# Changing a nanobody against pyrroloquinoline quinone biosynthesis protein

Target, a bacterial pyrroloquinoline quinone biosynthesis protein or one domain of it: MKRNSDFMLRDIAGEVVLVPTGQATQQFNGLITLNEVAAFIWKNLDEAGTREQLVKMILDEFEVDQKTAEADVDGFINALKEHDMIVE

Starting nanobody, numbered sequentially along the chain: QVQLVESGGGLVQAGGSLRLSCAASGRTFSDYVMGWFRQAPGKERDIVAAILPSGIAAYYADSVKGRFTISRDNAKNTVYLQMNSLKPEDTAVYYCNAARQLNIYDSYFGSWGQGTQVTVSS

This is the structural model for those sequences.
């Protein structure tokens, strides 16, 4: 899986905003903010490529247990799929 | 539920200026990233500009860079869009909305207001 390239990331002074551009404006018509963990997942999504690698990266970066990391990744990936923000 | 009220639209000649306002009634948006959007007849609603809670502009669409300026007054719970050098292509209904947080567990998107019509004649 990888990010839909029509969502631009702006990270300014700790505020992380996704801006739909191009064809994404036809499918999604609002601004998105990401919290710290969601921003980390988004930034590393293409490199990770898989659910399992994202979970591993979360465990390495944050002080969370396995079960929490899995819930975080699954919840965010499902939200991204719901809004056509990732591609298989 | 309507949370935001847009105003300041109208009819203006090409090259003219308008200042749009977006005010919240009964709800504070001072901690939100705020955006201006527009929808021309028969087209999708598009993002025009975005502004951080701090007052730093986070985004301008390429079609409006150098002509439009987004700003906010958090004490008045109001966001503005100064539109200069207006073109007929800027004709649209303009909306404001808060950015919605897409977090780990849940996502939430608010409803849109009625907007304010901007019509630019040649």
């Amino acid at each position: 899986m990888k990010r839909n390239s029509d969502f631009m990331l702006r990270d300014i002074a700790g505020e992380v905003v996704l801006v739909p551009t191009g064809q994404a404006t036809q499918q999604f018509n609002g601004l998105i903010t990401l919290n710290e963990v969601a921003a980390f997942i988004w930034k590393n999504l293409d490199e990770a490529g898989t659910r399992e690698q994202l979970v591993k990266m979360i465990l390495d970066e944050f002080e969370v247990d396995q079960k929490t990391a899995e819930a975080d990744v699954d919840g965010f990936i499902n939200a991204l799929k719901e809004h056509d923000m990732i591609v298989e | 539920q309507v949370q935001l009220v847009e105003s300041g639209g109208g009819l203006v000649q090409a090259g003219g200026s308008l200042r749009l306002s977006c005010a919240a009634s009964g709800r504070t948006f001072s901690d939100y990233v705020m955006g201006w959007f527009r929808q021309a007849p028969g087209k999708e609603r598009d993002i025009v500009a975005a502004i951080l809670p701090s007052g730093i502009a986070a985004y301008y669409a390429d079609s409006v860079k150098g002509r439009f300026t987004i700003s906010r007054d958090n004490a008045k719970n109001t966001v503005y869009l100064q539109m200069n050098s207006l073109k007929p292509e800027d004709t649209a209904v303009y909306y404001c909305n808060a950015a919605r947080q897409l977090n780990i567990y849940d996502s939430y998107f608010g409803s849109w207001g009625q907007g304010t019509q901007v019509t630019v004649s040649s």

All structures and binding outcomes here come from computation, not from measurement.

## Step 1: R100->P + I104->G

In the binder's CDR3, R100 forms backbone hydrogen bonds with target L31 and T33, while I104 has no consistent partner. Against the starting design, the first parent, the pair is predicted to be tolerated without gain, and is not kept. P100 still bonds to T33 but loses L31, as fits a residue with no backbone NH. G104 only grazes target A79.

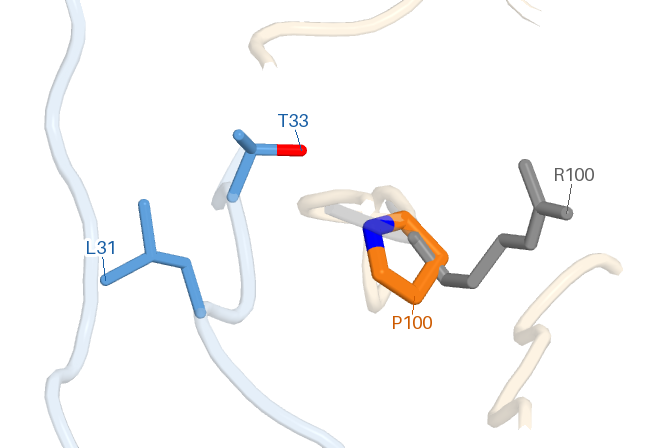
R100->P near target L31 and T33, with the old side chain gray, the new one orange and target residues blue. The close-ups each come from a single predicted structure, whose polar contacts are dashed; the text goes by what most predictions agree on, which may be fewer bonds.

## Step 2: F109->P

CDR3 residue F109 rests against target F28. Predicted affinity rises sharply, and this design becomes the parent. P109 makes no lasting contact itself, and binder W112 leaves target N29. However, binder F37 reaches target P20, binder R45 meets F28, and binder N97 hydrogen-bonds to the backbone of L31. Removing the bulky ring and restricting the loop may let the surrounding surface seat better.

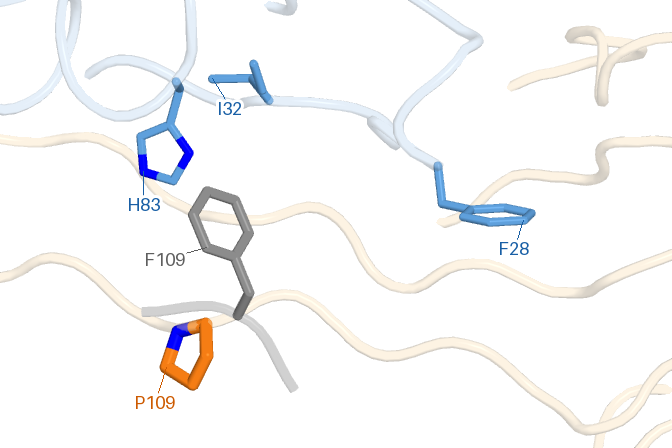
F109->P with target F28, I32 and H83.

## Step 3: I104->V

In the new parent, binder I104 lies against target V37, D72 and F76. Shortening it is computed to be neutral, so the parent stays. Valine retains only D72, suggesting that the other contacts contribute little.

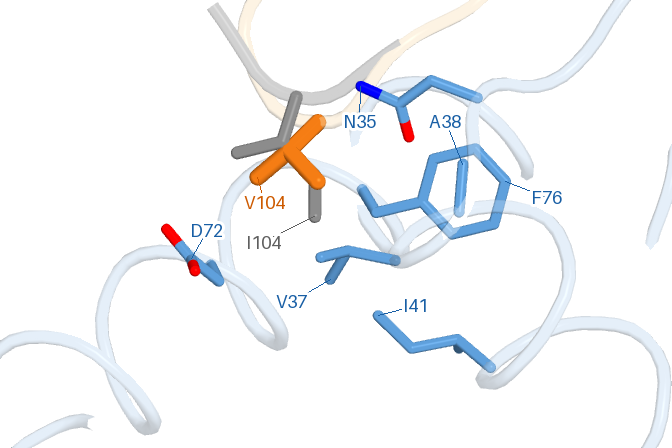
I104->V with target V37, D72, F76 and their neighbors.

## Step 4: L52->I + I104->V

L52 in CDR2 touches target strand residues I12 and E15, and I104 again starts against V37, D72 and F76. The combination is computed to be favorable, and both changes carry forward.

I52 keeps the same partners, while V104 touches V37, A38 and D72. Nearby, binder P53 gains E15, and binder Y59 trades M8 and V19 for I12. Because I104->V alone is neutral, the benefit probably comes from I52 or from the pairing. Isoleucine's branch near the backbone may settle CDR2 against the strand.

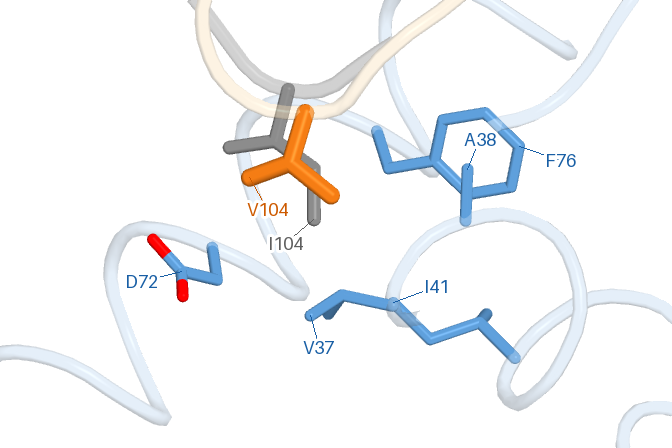
I104->V with target V37, A38, I41, D72 and F76.

## Step 5: I56->S

I56 sits in CDR2 without a regular target contact. Predicted affinity holds level, and the parent is unchanged. Serine finds no partner either, so polarity here seems to matter little.

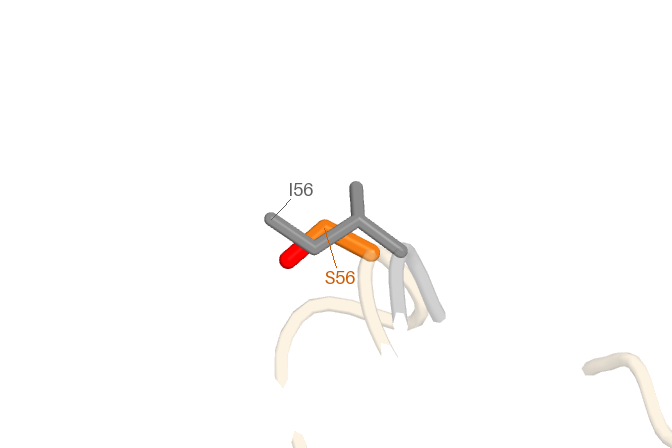
I56->S, with no target residue close enough to draw.

## Step 6: P53->Q + A99->Y

Binder P53 touches target E15, and A99 in CDR3 sits against target L31. The pair is predicted to be severely damaging and is discarded. No reliable binding arrangement emerges, so the new contacts cannot be read. Tyrosine may be too large for the space beside L31, but this step cannot separate the two changes.

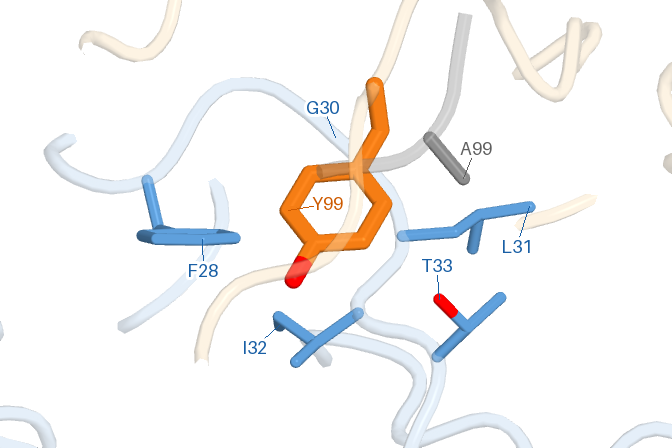
A99->Y with target F28, G30, L31, I32 and T33.

## Step 7: Y59->F

Y59 in CDR2 lies against target R10 and I12. Losing its hydroxyl is predicted to be tolerated, though not advantageous, and the parent stands. F59 keeps both partners, which suggests that the ring does the work.

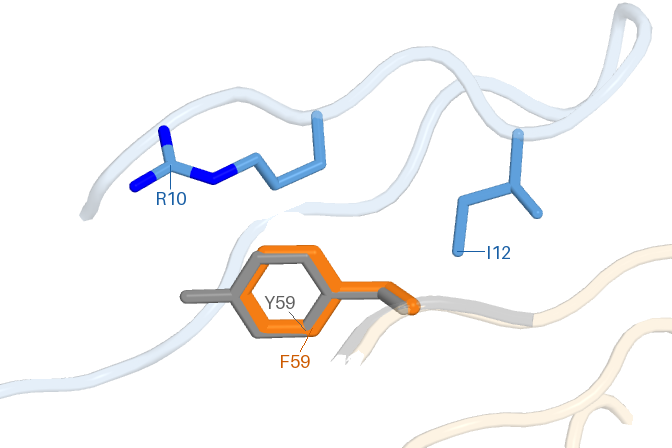
Y59->F with target R10 and I12.

## Step 8: N97->I

At the base of CDR3, N97 hydrogen-bonds to the backbone of target L31. Predicted affinity falls steeply, and asparagine stays. I97 touches G30 and L31, but its side chain cannot hydrogen-bond. The likely cost is a target backbone group covered by hydrocarbon and left without a polar partner.

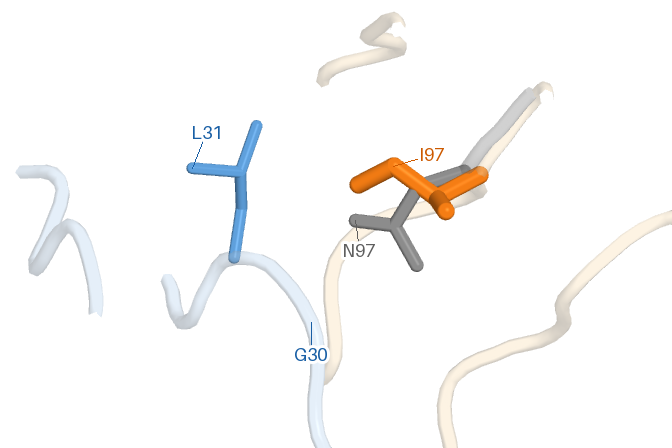
N97->I with target G30 and L31.

## Step 9: L102->W

CDR3 residue L102 nestles among target I32, F76 and M85, and its backbone bonds to that of T33. The change is computed to be unfavorable and is dropped. Tryptophan keeps these interactions and adds L34, A79 and L80. Elsewhere, though, binder A50 loses L31, binder R100 loses H83, and binder R45 loses a hydrogen bond to T25. The larger ring may fit this hydrophobic patch only by displacing the rest of the binder.

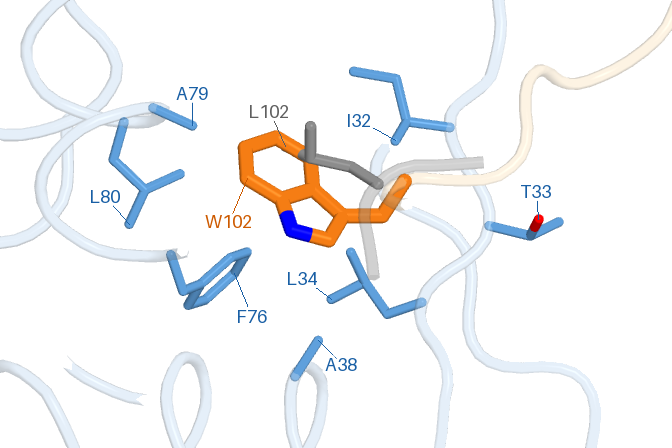
L102->W among target I32, L34, F76, A79, L80 and their neighbors.

## Step 10: M34->Y

M34 in CDR1 only brushes target L31. Predicted affinity is essentially unchanged, and methionine is retained. Tyrosine is just as marginal a contact, probably because this position typically faces the nanobody's core.

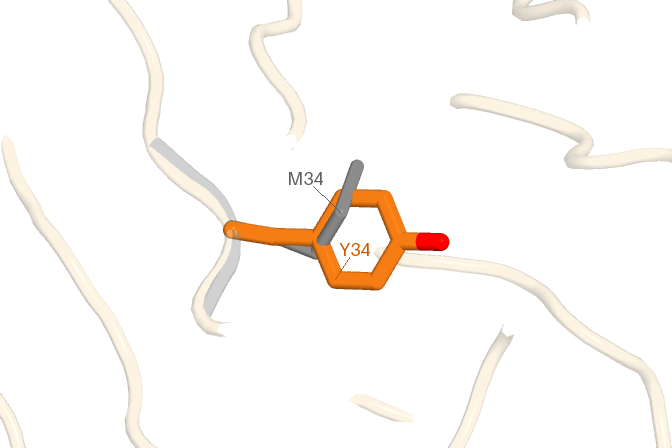
M34->Y, with no target residue near enough to be shown.

## Step 11: N103->T

N103 in CDR3 touches target N35 and hydrogen-bonds to its backbone. Threonine is computed to be neutral and is not adopted. It keeps the contact without the bond, while binder L102 gains target L34.

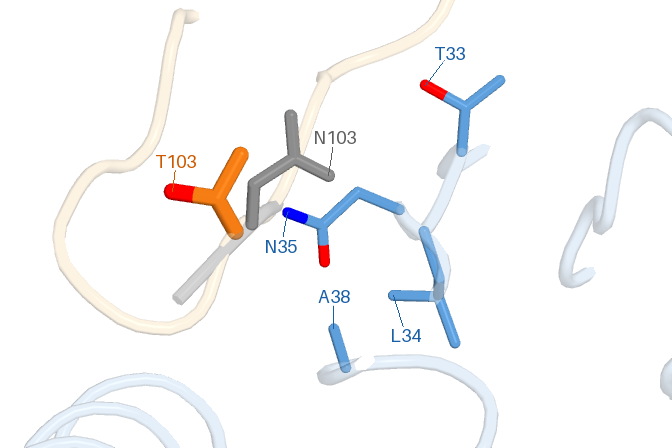
N103->T with target T33, L34, N35 and A38.

## Step 12: N103->S

The same asparagine, bonded to target N35, now becomes serine. This too is predicted to be tolerated without benefit, leaving the parent in place. S103 touches N35 but lacks the bond, and binder L102 gains target A79. Together, the two variants suggest that this hydrogen bond, unlike that of N97, is dispensable.

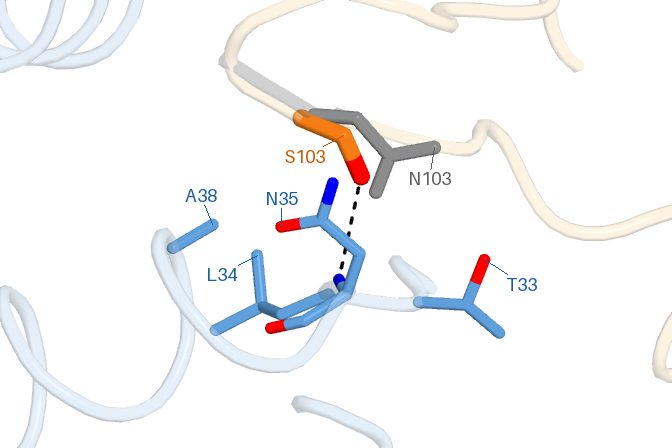
N103->S with target T33, L34, N35 and A38.

## Step 13: R100->G

Binder R100 pairs with target L31 and T33 through its backbone and also rests on H83. The change is predicted to be advantageous, giving a new parent.

G100 gives up H83 but preserves the backbone bonds. Binder L102 shifts from target I32 to F28, binder F37 gains T25, and binder N97 adds a bond to the backbone of N29, while binder R45 and W112 each lose a hydrogen bond. The backbone appears to be what counts at position 100. Glycine may let the loop settle while keeping the L31 bond that proline loses in step 1.

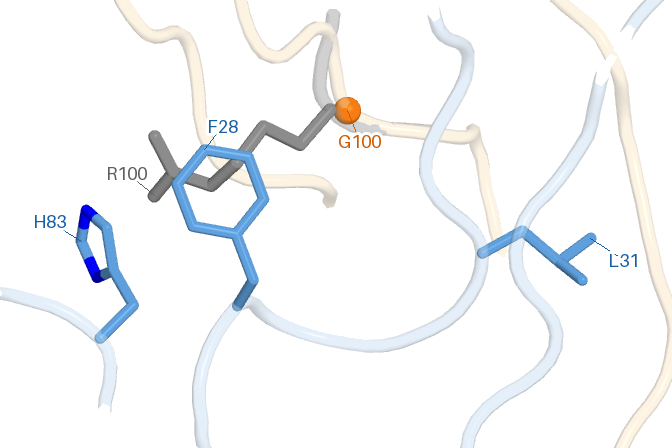
R100->G with target F28, L31 and H83.

## Step 14: S107->L

S107 in CDR3 lies against target F28. Predicted affinity falls, so serine remains. Leucine touches H83 instead, and although binder V104 gains a backbone bond to target F76, the contacts newly made by F37, N97 and L102 in step 13 disappear. The extra bulk seems to push the loop out of that arrangement.

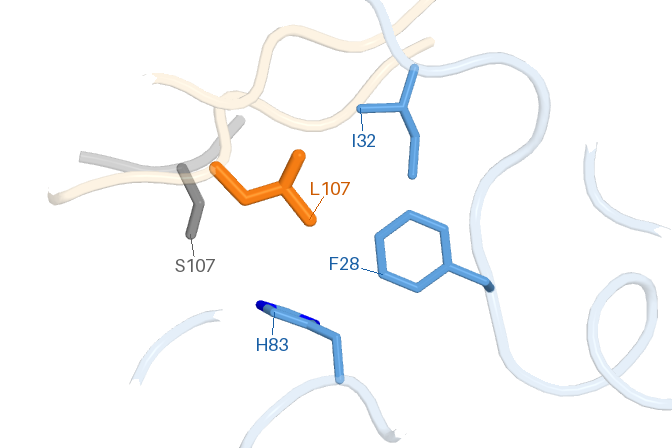
S107->L with target F28, I32 and H83.

## Step 15: P53->R + V104->I

Binder P53 touches target E15, and V104 touches target D72. The pair is computed to be neutral, and neither change is kept. R53 forms a salt bridge and a hydrogen bond with E15, I104 regains V37 and F76, and binder S107 loses F28. These gains and losses may offset each other, and an exposed salt bridge often adds little. That position 53 accepts arginine makes A99->Y the likelier, though unproven, cause of the step 6 result.

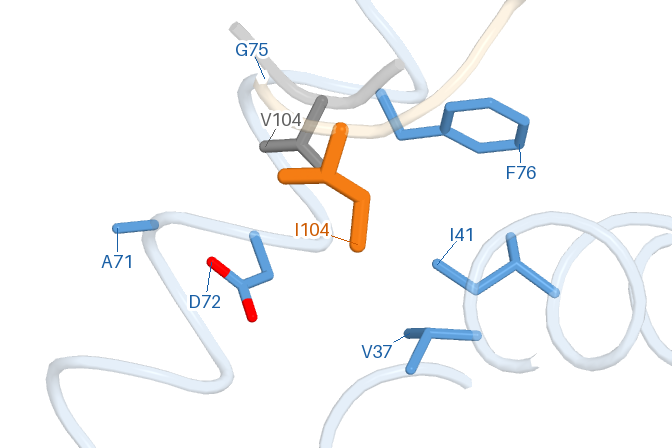
V104->I with target V37, D72, F76 and their neighbors.

## Step 16: V104->N

Binder V104 again starts against target D72. Predicted affinity barely moves, and valine stays. N104 hydrogen-bonds to target N35 and D72, but these bonds may merely replace ones otherwise made with water.

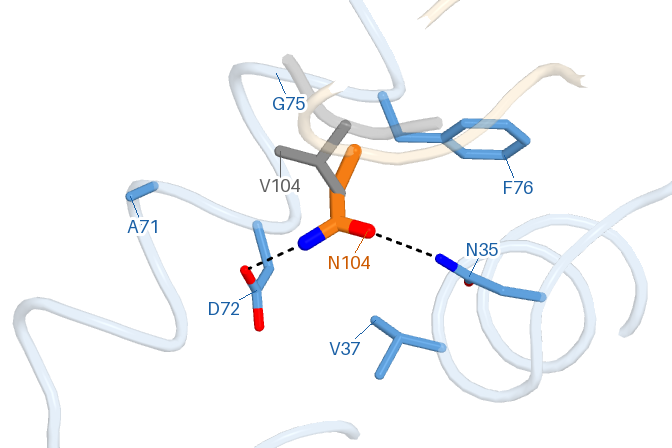
V104->N with target N35, D72 and surrounding residues.

## The resulting design

The best design is the parent from step 13, carrying L52->I + R100->G + I104->V + F109->P. Its interface is modelled with confidence, and its predicted affinity is far above that of the starting nanobody.

Final sequence: QVQLVESGGGLVQAGGSLRLSCAASGRTFSDYVMGWFRQAPGKERDIVAAIIPSGIAAYYADSVKGRFTISRDNAKNTVYLQMNSLKPEDTAVYYCNAAGQLNVYDSYPGSWGQGTQVTVSS

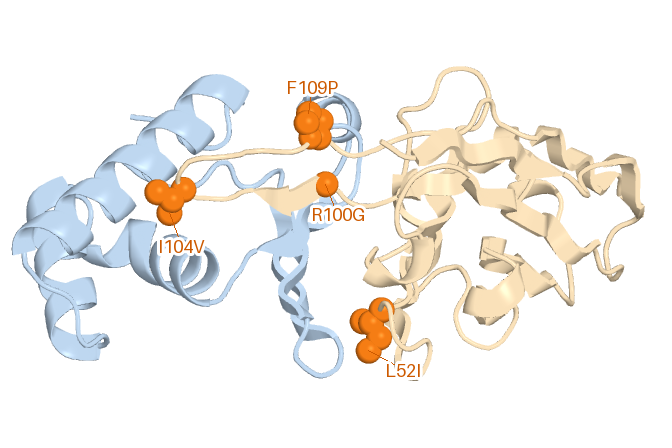
The final complex, with the target pale blue, the binder pale orange and side chains that differ from the start as orange spheres.

## What the predictions favor

The center of the interface is the target segment from F28 to T33, which the binder grips largely through backbone hydrogen bonds. Binder G100 pairs with L31 and T33, L102 with T33, and G110 with F28, while the N97 side chain bonds to the backbone of N29 and L31. The predictions favor a polar asparagine at 97, glycine at 100 and proline at 109, which in the final model does touch F28.

Hydrophobic contacts surround these bonds. Binder F37, A50 and A99 cover target L31, binder W112 lies over T25, N29 and G30, and a leucine at 102 suits the patch of F28, F76 and M85. In CDR2, isoleucine at 52, introduced alongside V104, meets target I12 and E15, and either aromatic ring tried at 59 serves against R10 and I12.

Binder positions 34, 56, 103 and 104 accept the alternatives tried, with no predicted gain from those changes alone. The things to avoid are a hydrophobic replacement for N97 and added bulk at 102, at 107 and probably at 99. Extra contacts appear to be worth little on this target if they disturb the fit along its central segment.